# A minibinder against a PPOX class F420-dependent oxidoreductase

The target was a TIGR03667 family PPOX class F420-dependent oxidoreductase from Mycobacteriaceae.

Target sequence: MNATEGELDFRGLAGQVTEIPFNADDLSREITKKLTHTRYAWLTTVASTGIPAPALMWFYFDGATFTVYSPPRAGRVTHVFEHPEVSLHLESDGGGRGIVVVGGKAVVTAEAVDPRDDKMFWAKYHLEADLLGLGEAISSYSVRITITPTTLATTLPT

Starting binder sequence: MNIPLYIIVKLLFQSAKSAEEFEEMFKEFLSDDGNSDLSEEKRNEAREFFKELYEIFKKKEAAQ

Modelled complex:
């Protein structure tokens, strides 16, 4: 019997979240598809003041870790050096379903990189980059942030 | 708080295509809302790293 029993049917659909450790080897098909096919995620980093700073990012999930690219000037890069615990969440389906929230630890590159050299990341985004006219400007997103997930909160089947 | 400011300024240096762009990116770093809580001591430290790398960049450009 799933979470549709009794009093939770209409409110439970929107509010019923399963919180578990992130185990890449045990992700359901639904969660894997969501993480692989969704194009944008909100990455939240925490300033030294404790203030959370969400930003909408391109991301790539390789089945184990998440990769995003950022300009080095952005506060999110500074935040990760001091406070590597981050949250990454996807937008819902608009009705409070399809929720995926990932907690994890972030590491930034010590050397500048070019996102276009990341074959799998660029395979996901090169067409969108062309449509947006980004061209050479994407080279300014030279900080790779790698997120190792530790927690998962979701309304999708686990 | 041990923010590795040299690494951040080095990343700006490595990402810039000209000394002018490097300087602009550094100004943007200092003015970024997410960096608004950096102390003046930390900002001065970053400025010193910037000055060193800016001269290196200018020398590279002059040698071309």
């Amino acid at each position: 019997m799933n979470a549709t029993e009794g009093e939770l049917d209409f409110r439970g659909l929107a509010g019923q979240v399963t919180e578990i450790p992130f185990n890449a080897d045990d992700l359901s098909r639904e969660i894997t598809k969501k993480l692989t096919h969704t194009r944008y995620a909100w990455l939240t980093t925490v300033a030294s003041t404790g203030i959370p700073a969400p930003a909408l990012m391109w991301f790539y999930f390789d089945g184990a870790t998440f990769t995003v690219y950022s300009p080095p000037r952005a506060g999110r890069v500074t935040h990760v050096f001091e406070h590597p615990e981050v949250s990454l969440h996807l937008e819902s389906d608009g009705g409070g379903r399809g929720i995926v929230v990932v907690g994890g630890k972030a590491v930034v590159t010590a050397e500048a990189v070019d996102p276009r050299d990341d074959k799998m990341f660029w395979a996901k985004y090169h067409l969108e980059a062309d449509l947006l006219g980004l061209g050479e400007a994407i080279s300014s997103y030279s900080v790779r942030i790698t997120i190792t997930p530790t927690t998962l909160a979701t309304t999708l089947p686990t | 708080m041990n923010i590795p400011l040299y690494i951040i300024v080095k990343l700006l240096f490595q990402s810039a295509k000209s000394a002018e762009e490097f300087e602009e990116m550094f100004k943007e770093f200092l003015s970024d809302d997410g960096n608004s809580d950096l102390s003046e001591e930390k900002r001065n430290e970053a400025r010193e790293f910037f000055k060193e790398l800016y001269e290196i960049f200018k020398k590279k450009e002059a040698a071309q």

All structures and binding outcomes described here came from computation, and none was measured.

## Helix 2 and target R73

The first step was F29→A, in the binder's helix 2, and the modelled interface deteriorated sharply. F29 had rested against target R73, whereas the alanine variant could not be placed on the target with confidence. An aromatic ring offers arginine a broad, flat surface, and losing it may have removed support for both R73 and the binder's own fold.

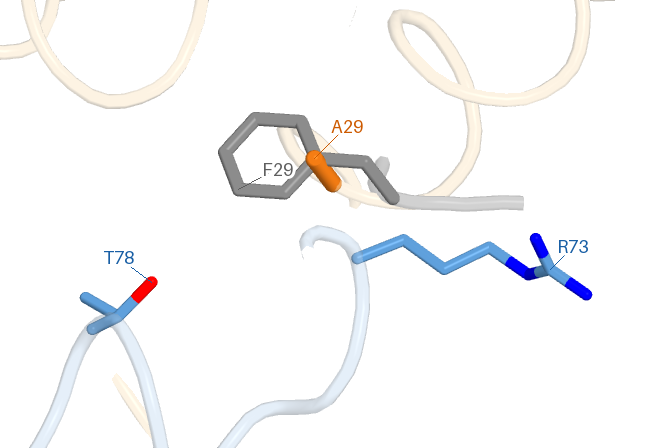
Binder F29→A beside target R73 and T78, with the old side chain in gray, the new one in orange and target residues in blue. Dashes in these pictures mark polar contacts in a single prediction; the text follows the consensus of the predictions, so the two can differ.

With F29→V at the same position, the modelled interface again deteriorated greatly. Valine still touched target R73, and binder M25 joined it there, but binder I3, L11 and D32 lost their packing against target T78, P72 and A74, respectively. A small hydrophobic group apparently could not seat the binder as the ring had. The starting design remained the running best.

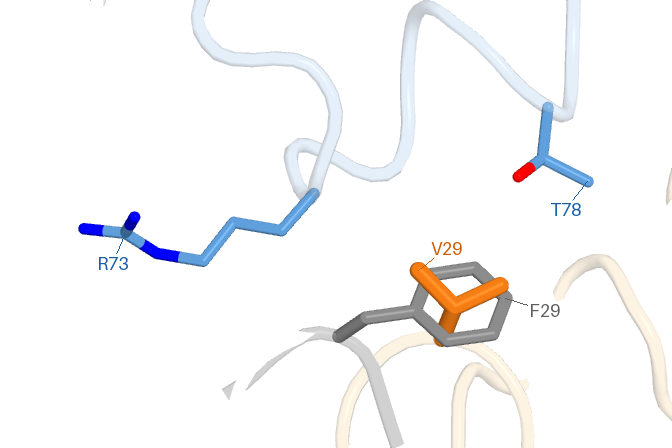
Binder F29→V, shown with target R73 and T78.

## Helix 1 and the surface around target F81

The swap P4→M, early in helix 1, improved the modelled interface and was carried forward. Proline had contacted only target F81, while methionine also reached T78 and E82. Binder I7 gained contact with target F81, I8 met target V77, and K42 formed a salt bridge to target E82, although I3 left target T78. The long, flexible side chain probably covered this partly nonpolar surface more fully.

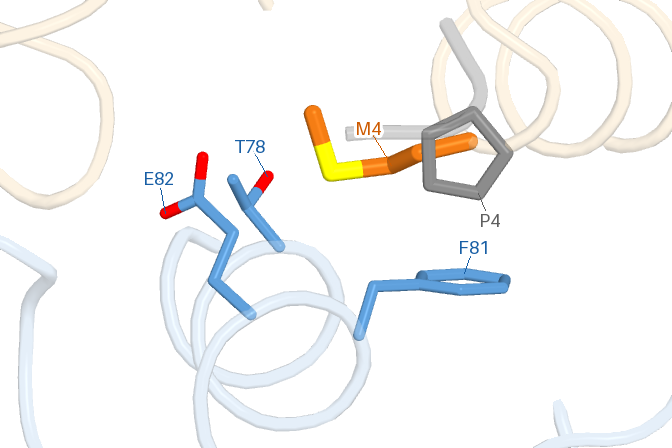
Binder P4→M near target T78, F81 and E82.

The next step paired I8→L in helix 1 with E28→L in helix 2, and brought a large deterioration of the modelled interface. L8 touched target V77, T78 and F81, as isoleucine had. L28 stayed against target R73 but could not form the salt bridge, and binder K17 lost its hydrogen bond to target S139. Altered branching, lost charge or both could have been responsible, and neither swap was kept.

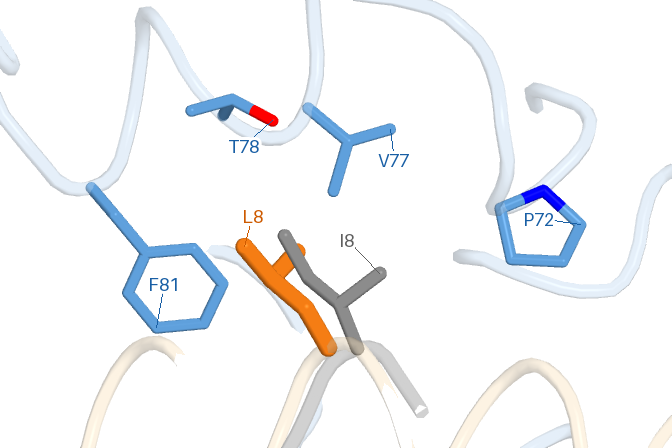
Binder I8→L among target P72, V77, T78 and F81.

After I7→T in helix 1, the modelled interface improved, so the running best now held M4 and T7. Both isoleucine and threonine lay against target F81, and the contacts did not explain the gain. A smaller, more polar residue may have suited the edge of this patch.

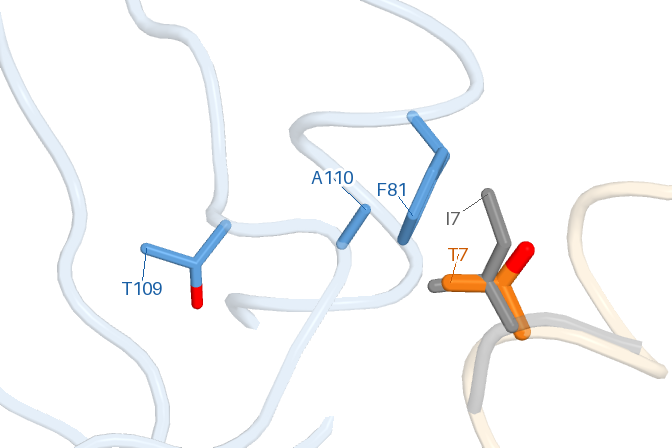
Binder I7→T with target F81, T109 and A110.

## Helix 1 and the loop after helix 2

When L11→V in helix 1 was combined with D37→E in the loop, the modelled interface deteriorated, and the pair was dropped. V11 retained leucine's contacts with target P72, E111 and A112 and added S142, but binder I8 lost target T78 and F81, and L12 lost target R73. E37 kept aspartate's hydrogen bonds to target S48 and added one to T49, yet brought its negative charge close to target E82. Repulsion or disturbed helix packing may have outweighed the new contacts.

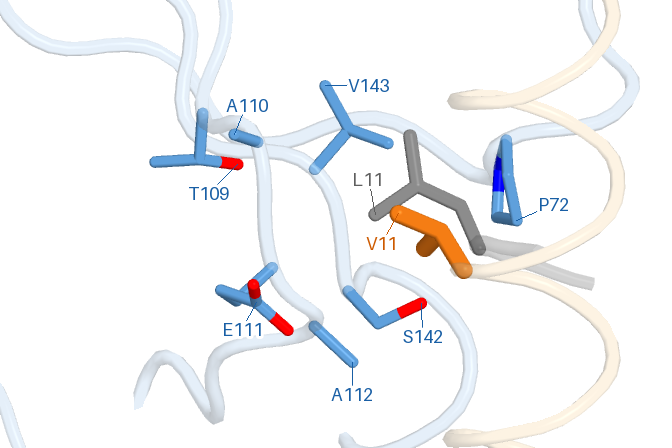
Binder L11→V with target residues including P72, E111, A112 and S142.

Together, T15's forerunner in helix 1 and the same loop position were changed by S15→T and D37→H, which improved the modelled interface. Threonine preserved serine's hydrogen bond to target S142 and added packing against S140 and S142, plausibly through its extra methyl group. Histidine gave up the hydrogen bonds to target S48, stayed against T49, and both touched and hydrogen-bonded to E82, while binder K42 lost its salt bridge there. Both swaps entered the running best, though their separate contributions were unknown.

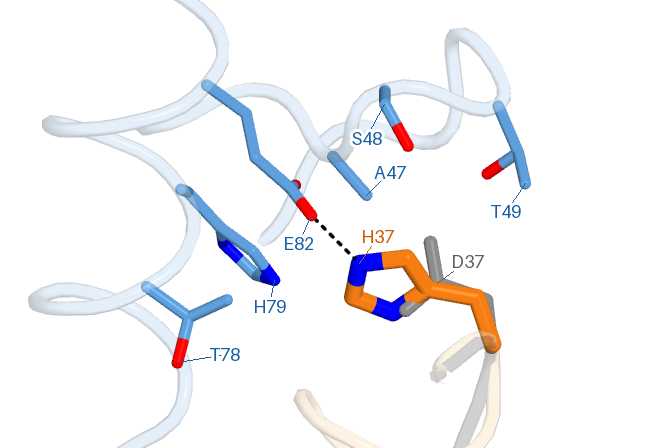
Binder D37→H with target residues including S48, T49 and E82.

Back in helix 1, I8→T made the modelled interface deteriorate. Isoleucine had nestled against target V77, T78 and F81, which threonine only grazed, and binder H37 lost its packing with target T49 and E82. Threonine was probably too small and polar here, even though the same swap had helped one position earlier.

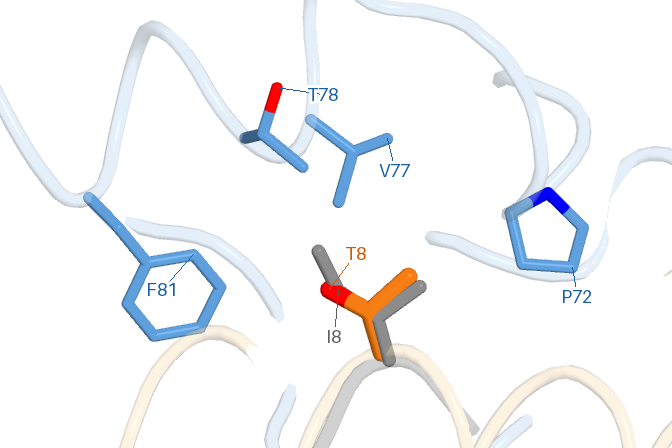
Binder I8→T facing target P72, V77, T78 and F81.

A turn further along the helix, L12→I left the modelled interface essentially unchanged and was not adopted. Either isomer contacted target P72 and R73, and a new contact between binder M25 and target P72 brought no evident benefit. This site seemed to tolerate different branching at the same size.

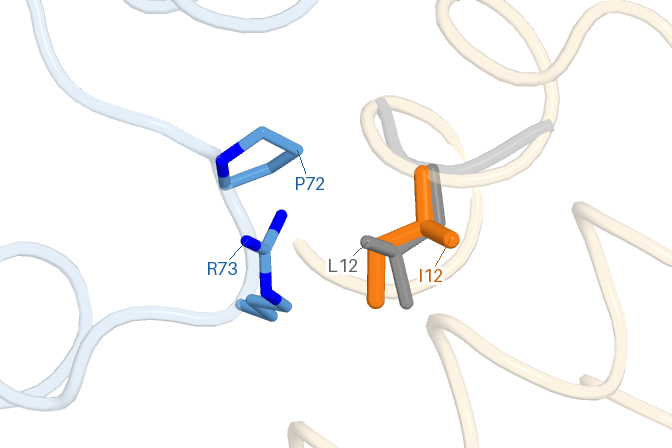
Binder L12→I next to target P72 and R73.

The loop swap N35→D caused a steep deterioration of the modelled interface. Asparagine had hydrogen-bonded to the backbone of target R73 and to T78, whereas aspartate merely touched H79. Binder F29 also lost target R73, and D32 lost target A74 and G75. Asparagine's amide can donate hydrogen bonds and a charged aspartate cannot, so the loop probably depended on a donor here.

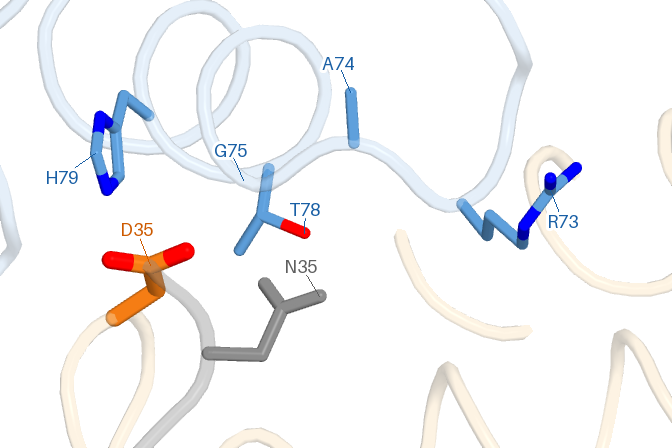
Binder N35→D with target R73, A74, G75, T78 and H79.

Position 8 was revisited with I8→M, and the modelled interface deteriorated. Methionine held on to target T78 and F81 but lost V77, although binder L11 gained target V143. Taken with the threonine result, this suggested that the site needed isoleucine's compact shape as well as its nonpolar character.

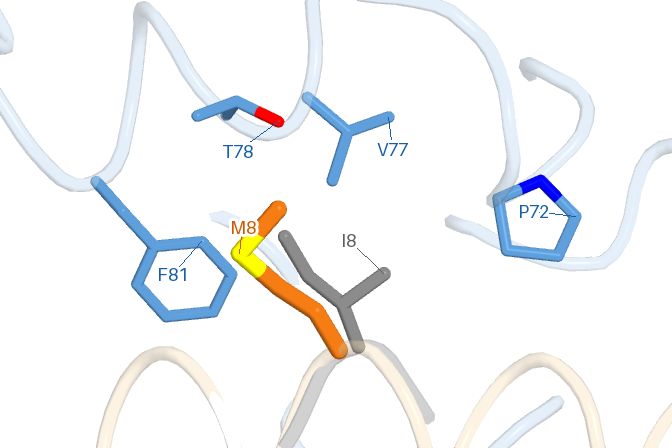
Binder I8→M alongside target P72, V77, T78 and F81.

Under L11→Y in helix 1 and D32→E in the loop, the modelled interface also deteriorated. Tyrosine kept leucine's partners, reached target V143 and hydrogen-bonded to the backbone of T109. Glutamate still touched target A74 but lost the hydrogen bond to the G75 backbone. Binder I8, K10 and L12 also lost contacts with target F81, A110 and R73, respectively. Either larger side chain might have shifted the binder, and the running best stood.

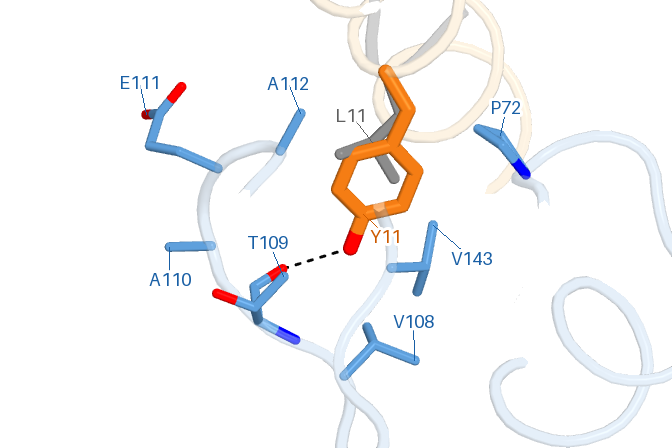
Binder L11→Y with target residues including P72, T109, E111, A112 and V143.

## Helix 3 and the surroundings of target R73

The step F50→Y, in helix 3, made no appreciable difference to the modelled interface and was not retained. Neither ring had a persistent contact with the target, which probably explained why the added hydroxyl mattered so little.

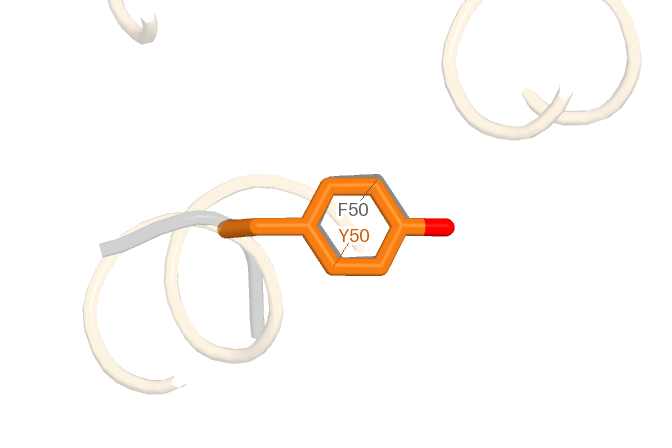
Binder F50→Y, with no target residue near enough to be drawn.

Following E28→G in helix 2, the modelled interface held about steady, and the running best kept E28. Glutamate had lain against target R73 and formed a salt bridge with it, while glycine hardly reached it. The bridge therefore appeared dispensable, making lost charge alone an unlikely explanation for the earlier result of I8→L with E28→L.

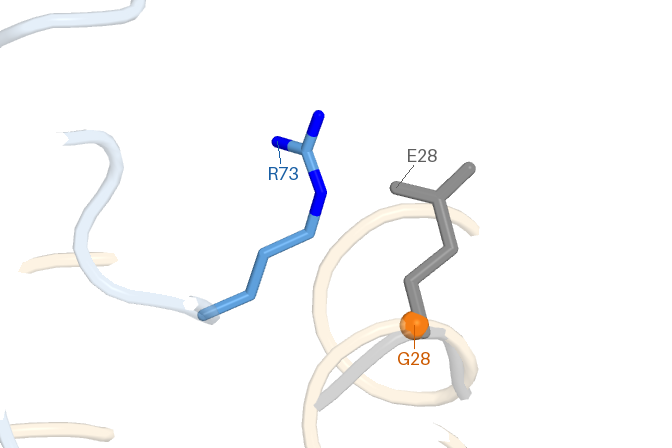
Binder E28→G beside target R73.

With L12→F in helix 1, the modelled interface deteriorated. Like leucine, phenylalanine contacted target P72 and R73, but its neighbours rearranged. Despite gains that included a salt bridge from binder E21 to target R73, binder I8, L11 and E28 lost packing against target V77, P72 and R73, respectively. Since isoleucine had been tolerated, the ring's bulk was the likely difficulty.

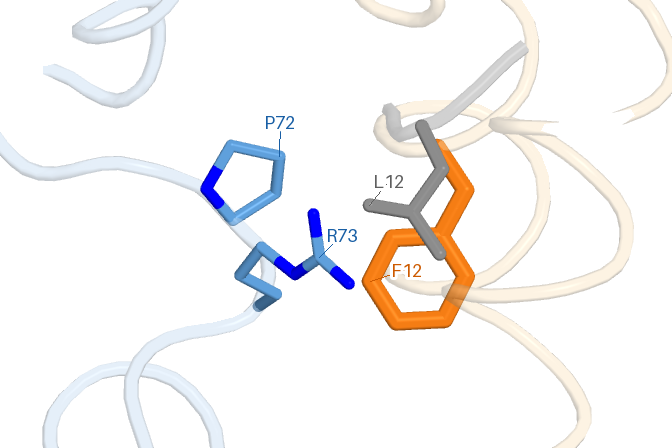
Binder L12→F near target P72 and R73.

Combining T15→S in helix 1 with D32→Q in the loop made the modelled interface deteriorate severely. Serine kept the hydrogen bond to target S142 but lost threonine's packing against S140 and S142. Glutamine only brushed target R73 and G75, without aspartate's A74 contact or its bond to the G75 backbone, and binder N35 lost its bond to the target R73 backbone. Because earlier running bests had carried serine, the loop swap was the stronger suspect, though it was never tested alone.

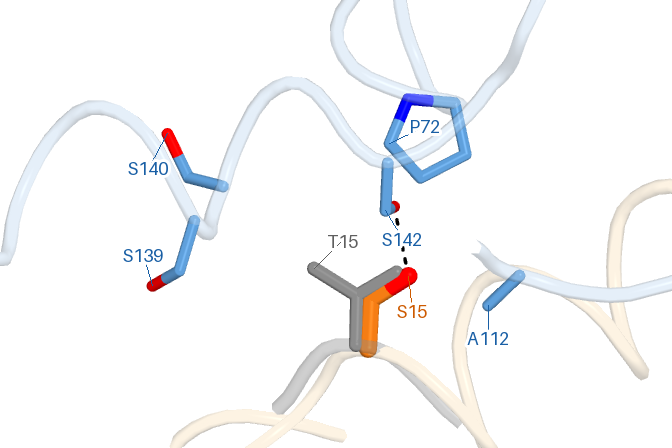
Binder T15→S with target residues including S139, S140 and S142.

## The interface as a whole

The best design overall carried P4→M, I7→T, S15→T and D37→H. Its modelled interface was greatly improved over the start and was predicted with confidence.

Final binder sequence: MNIMLYTIVKLLFQTAKSAEEFEEMFKEFLSDDGNSHLSEEKRNEAREFFKELYEIFKKKEAAQ

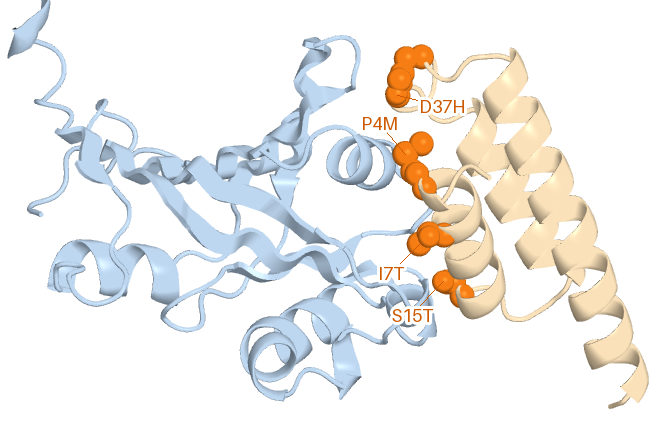
The final complex, with the target in pale blue, the binder in pale orange and side chains that differ from the start as orange spheres.

Along binder helix 1, the predictions favored closely fitted side chains. Methionine at 4, threonine at 7 and isoleucine at 8 covered the patch formed by target V77, T78 and F81. Leucine at 11 and leucine or isoleucine at 12 sat around target P72, and threonine at 15 met S140 and S142. Binder K10, Q14 and K17 supplied polar contacts but were never varied.

In helix 2 and the following loop, the predictions favored an aromatic ring at 29 against target R73 and an amide donor at 35. Aspartate at 32, bonded to the target G75 backbone, and histidine at 37, beside target E82, also belonged to the preferred design, although positions 11, 15, 32 and 37 were changed only in pairs. Binder positions 28 and 50 tolerated glycine and tyrosine, respectively.

Above all, the predictions argued against shrinking F29 or replacing N35 with an acid. They also disfavored a smaller polar or longer unbranched residue at 8, an aromatic ring at 12 and, less certainly, a longer side chain at 32.